Reshaping a minibinder against a cytochrome P460 family protein

The starting design is a 74-residue minibinder that lays one strand alongside a strand of its target, a cytochrome P460 family protein from Alphaproteobacteria. All structures and binding changes described here are computed, not measured.

Target: MSARTFAKVGFALALIAPGTAVPQDGQPPFGDDTDTAYAETLWSALTEASLAGEETIQATPYEGTEPHGAVLQTLWTDIEVEGQEGMVVVKRNYGPAGISIEEVANNPGDSLASVTVMFRREEGYAPESANWFWAKYLPDGSLDQTPEGVPLAGRATGCISCHSEAEGGDFLYTMDRLS

Starting design: MVLDPEEVQRSPRKREAIERAGGPLIDLDEFIIKHVAPASPDDLDRYLVILEREVRGVNSITQFFIPAADHDAA

Here is the predicted structure of the unmutated complex.
């Protein structure tokens, strides 16, 4: 019993509970220091790959739907984060409501509201949600938060619950339709 | 009711209709058509079109709707 509390560090290799983000210890299932540190490393990797920051490869913007921005751009590729290579999907969310595709295409920095990211981590990270690490960044690379102040990094349950409805079981909406 | 995007890609008339619907930012010499299908089971009057292109090893997508009648007429 008590081994579970200290085994949060010492018994991870035992794999008694593969979903280590189990919220039974009173912690939210995401947004702890491990998740936020990983999200900072992920942002640096995105910036280096021209997927975030001033040198972002500019995709053709398109009309968005709730809960994302009024206009969106979507990029995807494989990147490496801390030695793990995986697929990353980057969505740039533009607002406010009423902004046009042309305005975003001409001046994307003026209306960027957030950057939402899915990065496929190693097998076993989160098998129930296809091993996706989720992050929502503000334009400066800092993490956005839930209304309760929880940083949006890790196994973000709000993101997972909506994306679990995507066809194909891979938690991808637009990309799911490409096959 | 997913249409075959490779068949659509090979049709000059359907490509022109898609470029017209997508507007001035769409150039099918740069994009590959990846998806053409009704917008939803409850919206058969519009097709969702998803396009993809690659720049410096990064893929990007864009999407828009075309009236099904315009696509079917092409």
């Amino acid at each position: 019993m008590s081994a579970r509390t200290f085994a949060k560090v010492g018994f991870a290799l035992a794999l008694i509970a593969p979903g280590t983000a189990v919220p039974q210890d009173g912690q939210p299932p995401f947004g702890d220091d491990t998740d936020t540190a990983y999200a900072e490393t992920l942002w640096s990797a995105l910036t280096e790959a021209s997927l975030a920051g001033e040198e972002t490869i500019q995709a053709t913007p398109y009309e968005g739907t709730e809960p994302h921005g009024a206009v969106l751009q979507t990029l995807w590729t494989d990147i490496e984060v801390e030695g793990q290579e995986g697929m990353v999907v980057v969505k740039r969310n533009y607002g406010p409501a009423g902004i046009s595709i042309e305005e975003v295409a001409n001046n994307p920095g003026d209306s960027l509201a957030s950057v939402t990211v899915m990065f496929r981590r190693e097998e076993g990270y989160a098998p129930e949600s296809a091993n996706w690490f989720w992050a929502k960044y503000l334009p400066d690379g800092s993490l956005d938060q839930t209304p309760e102040g929880v940083p949006l990094a890790g196994r973000a349950t709000g993101c997972i619950s909506c994306h679990s409805e995507a066809e194909g079981g891979d938690f991808l909406y637009t990309m799911d339709r490409l096959s | 009711m997913v249409l075959d995007p490779e068949e659509v890609q090979r049709s000059p008339r359907k490509r022109e209709a898609i470029e017209r619907a997508g507007g001035p930012l769409i150039d099918l010499d740069e994009f590959i058509i990846k998806h053409v299908a009704p917008a939803s089971p409850d919206d058969l009057d519009r097709y969702l079109v998803i396009l993809e292109r690659e720049v410096r090893g990064v893929n990007s997508i864009t999407q828009f709707f075309i009236p099904a009648a315009d696509h079917d007429a092409a």

Binder Asn59 and Ile61 pair through backbone hydrogen bonds with target Trp76 and Thr74, while binder Val58 rests against a hydrophobic patch of target Leu51, Ile57 and Leu75. Each step swaps binder residues in the baseline, the best design so far.

True or false: relative to the starting design, N59H would favor binding.

Prediction: False; binding is about the same, so the baseline stands. Histidine loses asparagine's extra hydrogen bond to the backbone of target Trp76 but keeps the strand pairing and packing there, which may be what matters most.

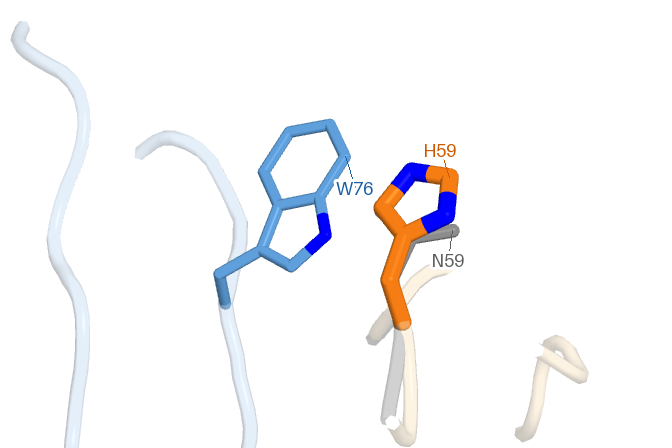
N59H beside target Trp76, with the old side chain gray, the new one orange and the target blue. Dashes in these pictures mark polar contacts in a single prediction; the description keeps to bonds found in a majority of the models.

If the baseline acquires E52L, R53H and V58M, which way does binding move?

Prediction: Sharply downward, and the swaps are dropped. In the baseline, binder Glu52 and Arg53, on the strand preceding the pairing strand, hydrogen-bond to target Trp76 and Thr60. Leucine cannot make such a bond, and methionine may crowd the hydrophobic patch. The variant cannot be placed reliably, and no single swap can be blamed.

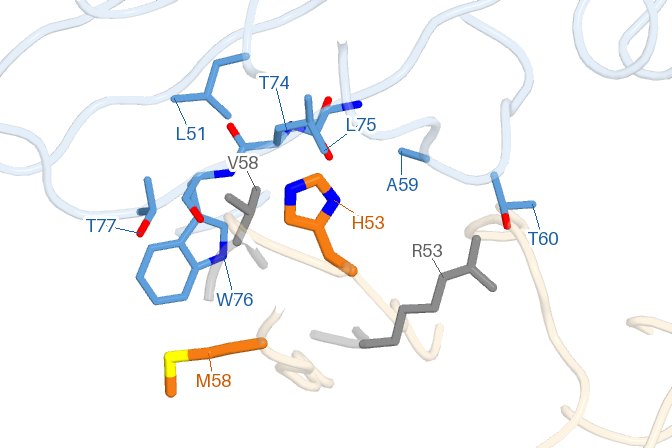
V58M and R53H laid onto the earlier pose, near target Leu51, Thr60 and Leu75.

Is the S60L variant better, worse or the same as the baseline for binding?

Prediction: Better, and it becomes the baseline. On the binder's pairing strand, Ser60 touches only target Ala59, whereas leucine also reaches Ile57 and Leu75. Covering more nonpolar surface probably outweighs the losses elsewhere, including the hydrogen bond from binder Arg53 to target Thr60.

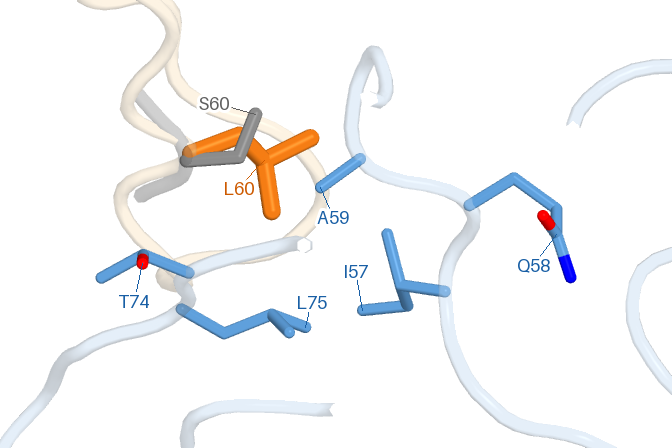
S60L among target Ile57, Ala59 and Leu75.

Would L25M, G57S and I61R strengthen the binder's grip?

Prediction: No, they weaken it greatly and are discarded. In the baseline, binder loop residue Leu25 lies against target Thr60 and Pro61, binder Gly57 bonds through its backbone to target Thr77, and binder Ile61 packs against target Thr74 and Trp76. Serine may strain the loop, or arginine may disturb the strand's packing, but with no dependable pose these remain guesses.

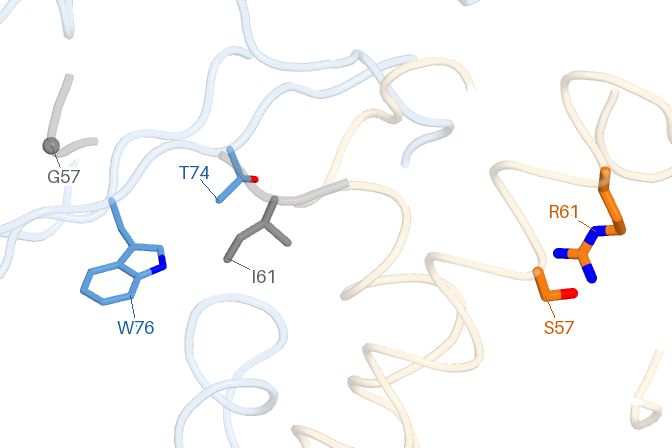
I61R and G57S laid onto the earlier pose, with target Thr74 and Trp76.

I only have budget for variants that improve binding. Does F31L with L48Y and R56I qualify?

Prediction: It doesn't; binding falls steeply. Binder positions 31 and 48 have little or no target contact before or after. In the binder's loop, Arg56 leans on target Ile57; isoleucine loses that contact, as does neighboring Val55. Uncovering Ile57 may explain the fall, despite a new hydrogen bond from binder Gln63 to target Tyr62, though any of the swaps could contribute.

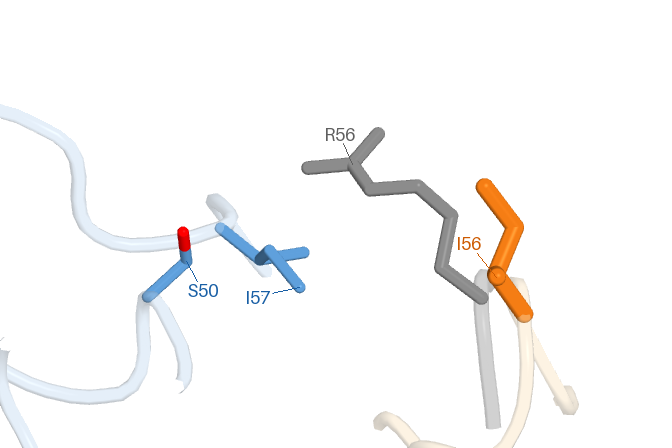
R56I near target Ser50 and Ile57.

Would the V58W variant be preferred over the baseline for engaging the target?

Prediction: No, the baseline binds better. Binder Val58 now touches target Leu51, Ile57, Leu75 and Thr77. Tryptophan keeps these and adds target Ala49, Trp76 and Val88, so the contacts alone do not explain the decline. The large ring may fit awkwardly where a compact side chain sits easily.

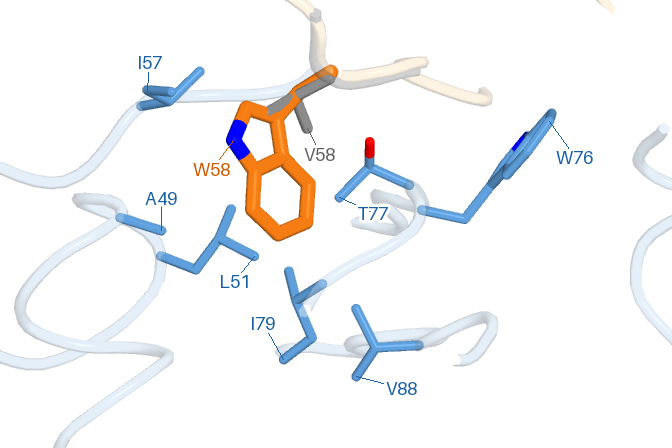
V58W among target Ala49, Leu51, Ile57, Trp76 and Val88.

True or false: relative to the baseline, N59D would favor binding.

Prediction: False; it strongly disfavors binding and leaves no trustworthy pose. Binder Asn59 hydrogen-bonds to the backbone of target Trp76, and aspartate's side chain cannot act as a donor. Histidine gives up that bond harmlessly, however, so the likelier trouble is a negative charge beside the paired strands.

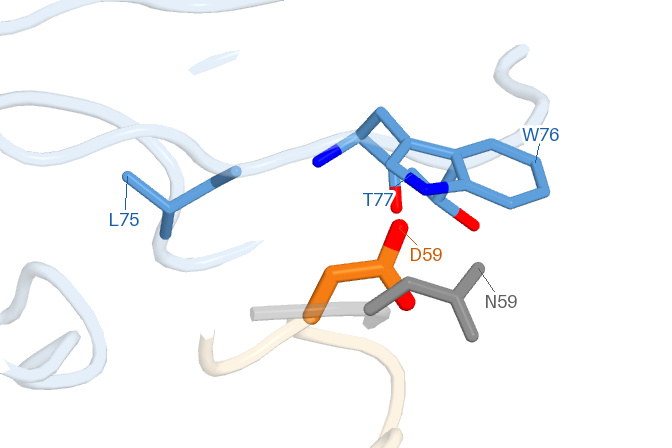
N59D laid onto the earlier pose, alongside target Leu75, Trp76 and Thr77.

Suppose the baseline acquires K14A, L48T and V58R. Where does binding go?

Prediction: Far downward, with the binder's placement uncertain. In the baseline, binder Lys14, in a helix, and Leu48, in a strand, make no lasting target contact. Suspicion falls on V58R, which would bring a charge against target Leu51, Ile57 and Leu75, although the other swaps could affect the binder's fold.

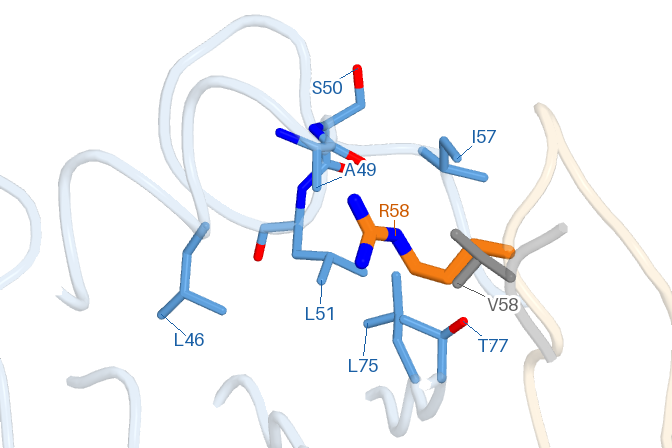
V58R laid onto the earlier pose, among target Leu51, Ile57 and Leu75.

Does the E52K variant bind better than the baseline, worse or the same?

Prediction: About the same, so it is not kept. Binder Glu52 hydrogen-bonds to target Trp76, while lysine reaches the backbone of the target's terminal Ser179. One polar contact seems to compensate for the other, even with the charge reversed.

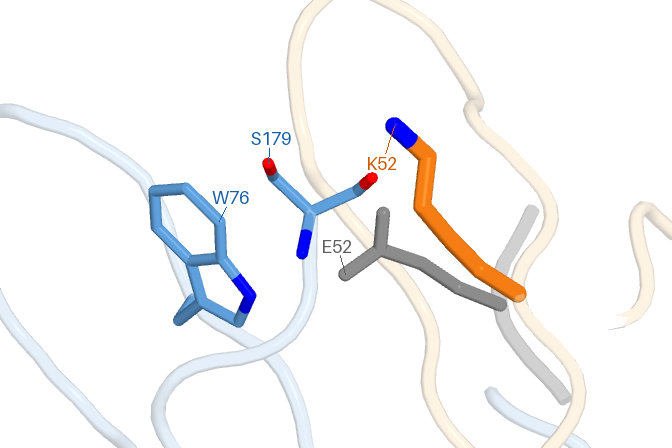
E52K with target Trp76 and Ser179.

Would R53L, V58W and Q63I tighten the binder's hold?

Prediction: No, they loosen it severely, and no convincing pose emerges. In the baseline, binder Arg53 hydrogen-bonds to the backbone of target Gln58, which leucine's side chain cannot do, and binder Gln63 rests on target Tyr62. V58W alone does less harm, suggesting that replacing one or both polar residues adds to the cost.

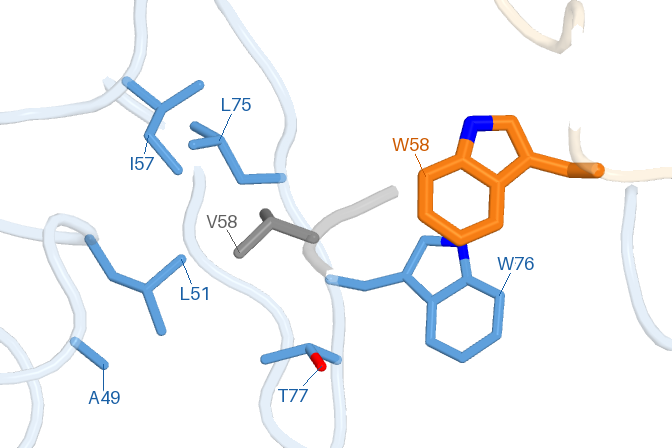
V58W laid onto the earlier pose, near target Leu51, Ile57, Leu75 and Trp76.

With a budget only for improved binding, does L60G qualify?

Prediction: It doesn't; binding drops a long way. Binder Leu60 covers target Ile57, Ala59 and Leu75, whereas glycine only grazes target Thr74, Leu75 and Trp76, and the binder shifts. Losing the side chain removes hydrophobic packing and may also make the pairing strand too flexible.

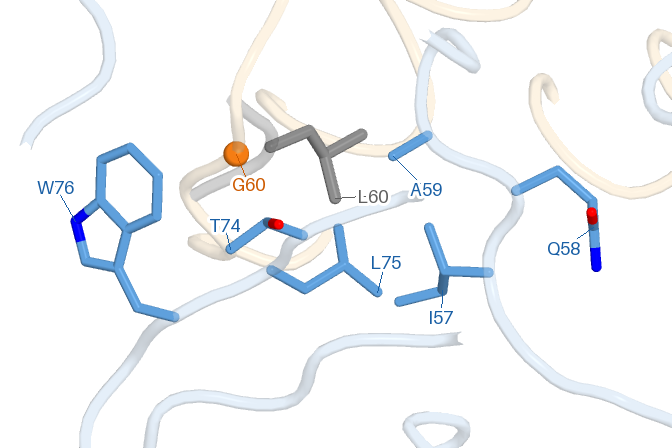
L60G with target Ile57, Ala59, Thr74, Leu75 and Trp76.

Would the R56K variant be preferred over the baseline?

Prediction: No; neither binds appreciably better, and arginine stays. From the binder's loop, both side chains lie against target Ile57, probably because each offers a hydrocarbon stretch beneath its charged tip.

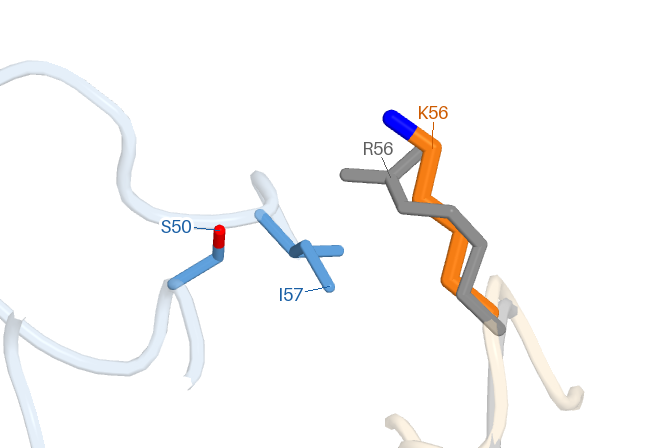
R56K beside target Ser50 and Ile57.

True or false: R53V would improve on the baseline's binding.

Prediction: False; it disfavors binding. Binder Arg53 reaches from its strand to the backbone of target Gln58, while valine makes no consistent target contact. A new backbone hydrogen bond from binder Ala39 to target Arg177 apparently does not make up the loss.

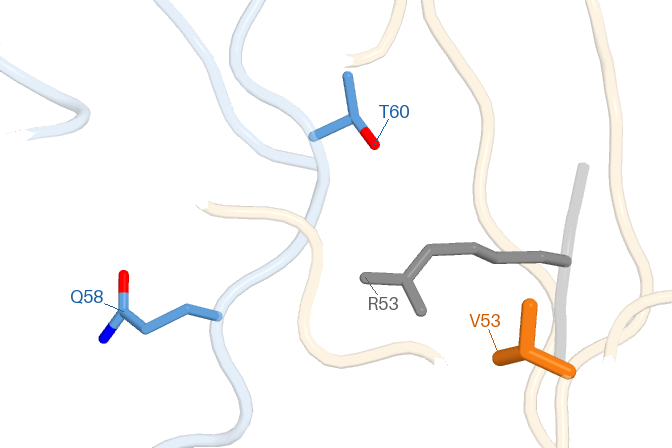
R53V near target Gln58 and Thr60.

If the baseline takes on L3F, I32V and N59H, which way does binding move?

Prediction: Upward, and all three swaps enter the baseline. Binder positions 3, in a loop, and 32, in a strand, have no stable target contact before or after. Histidine again keeps the pairing with target Trp76, and binder Leu25 regains a contact with target Ala105. These contacts do not clearly explain the gain, and N59H alone is neutral in the starting design, so the credit belongs to the combination.

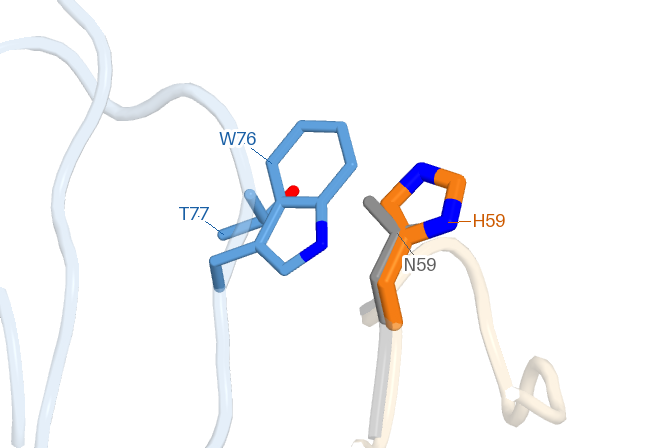
N59H beside target Trp76 and Thr77.

Is the variant with R56Y, V58F and Q63H better, worse or the same for binding?

Prediction: Much worse, so the baseline stands. Binder Arg56 and Val58 both touch target Ile57, and binder Gln63 touches target Tyr62. Aromatic rings at 56 and 58 may overcrowd the hydrophobic patch, but there is no reliable pose to check, and the swaps' effects cannot be separated.

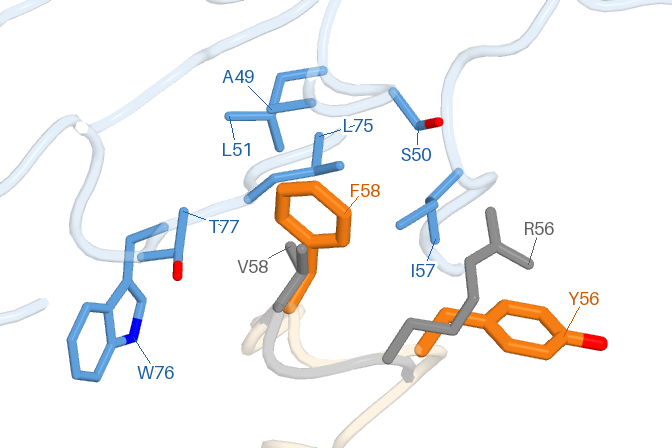
V58F and R56Y laid onto the earlier pose, near target Leu51, Ile57 and Leu75.

The best design overall carries L3F, I32V, N59H and S60L. It is predicted to bind far better than the start, with a confidently modelled interface.

Final design: MVFDPEEVQRSPRKREAIERAGGPLIDLDEFVIKHVAPASPDDLDRYLVILEREVRGVHLITQFFIPAADHDAA

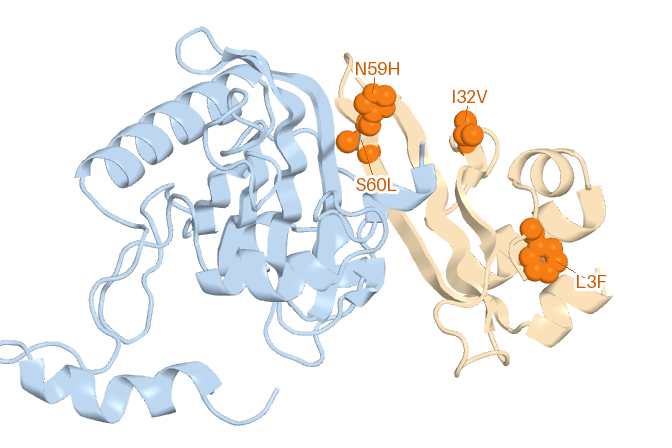
The final complex, with the target pale blue, the binder pale orange and side chains that differ from the start as orange spheres.

What does this target want from a binder? The predictions favor a strand whose positions 59 and 61 pair with target Trp76 and Thr74, with nonpolar side chains covering the patch around target Ile57 and Leu75. Leucine at binder position 60 has the clearest support, and compact valine at 58 outperforms every variant that replaces it. Position 59 accepts asparagine or histidine.

Around that core, the predictions favor arginine at binder position 53 to reach the target backbone and arginine or lysine at 56 to rest on target Ile57, while 52 tolerates glutamate or lysine. They argue against glycine at 60, aspartate at 59, tryptophan at 58 and valine at 53. Arginine at 58 or 61 also looks risky, though that evidence comes only from combined swaps.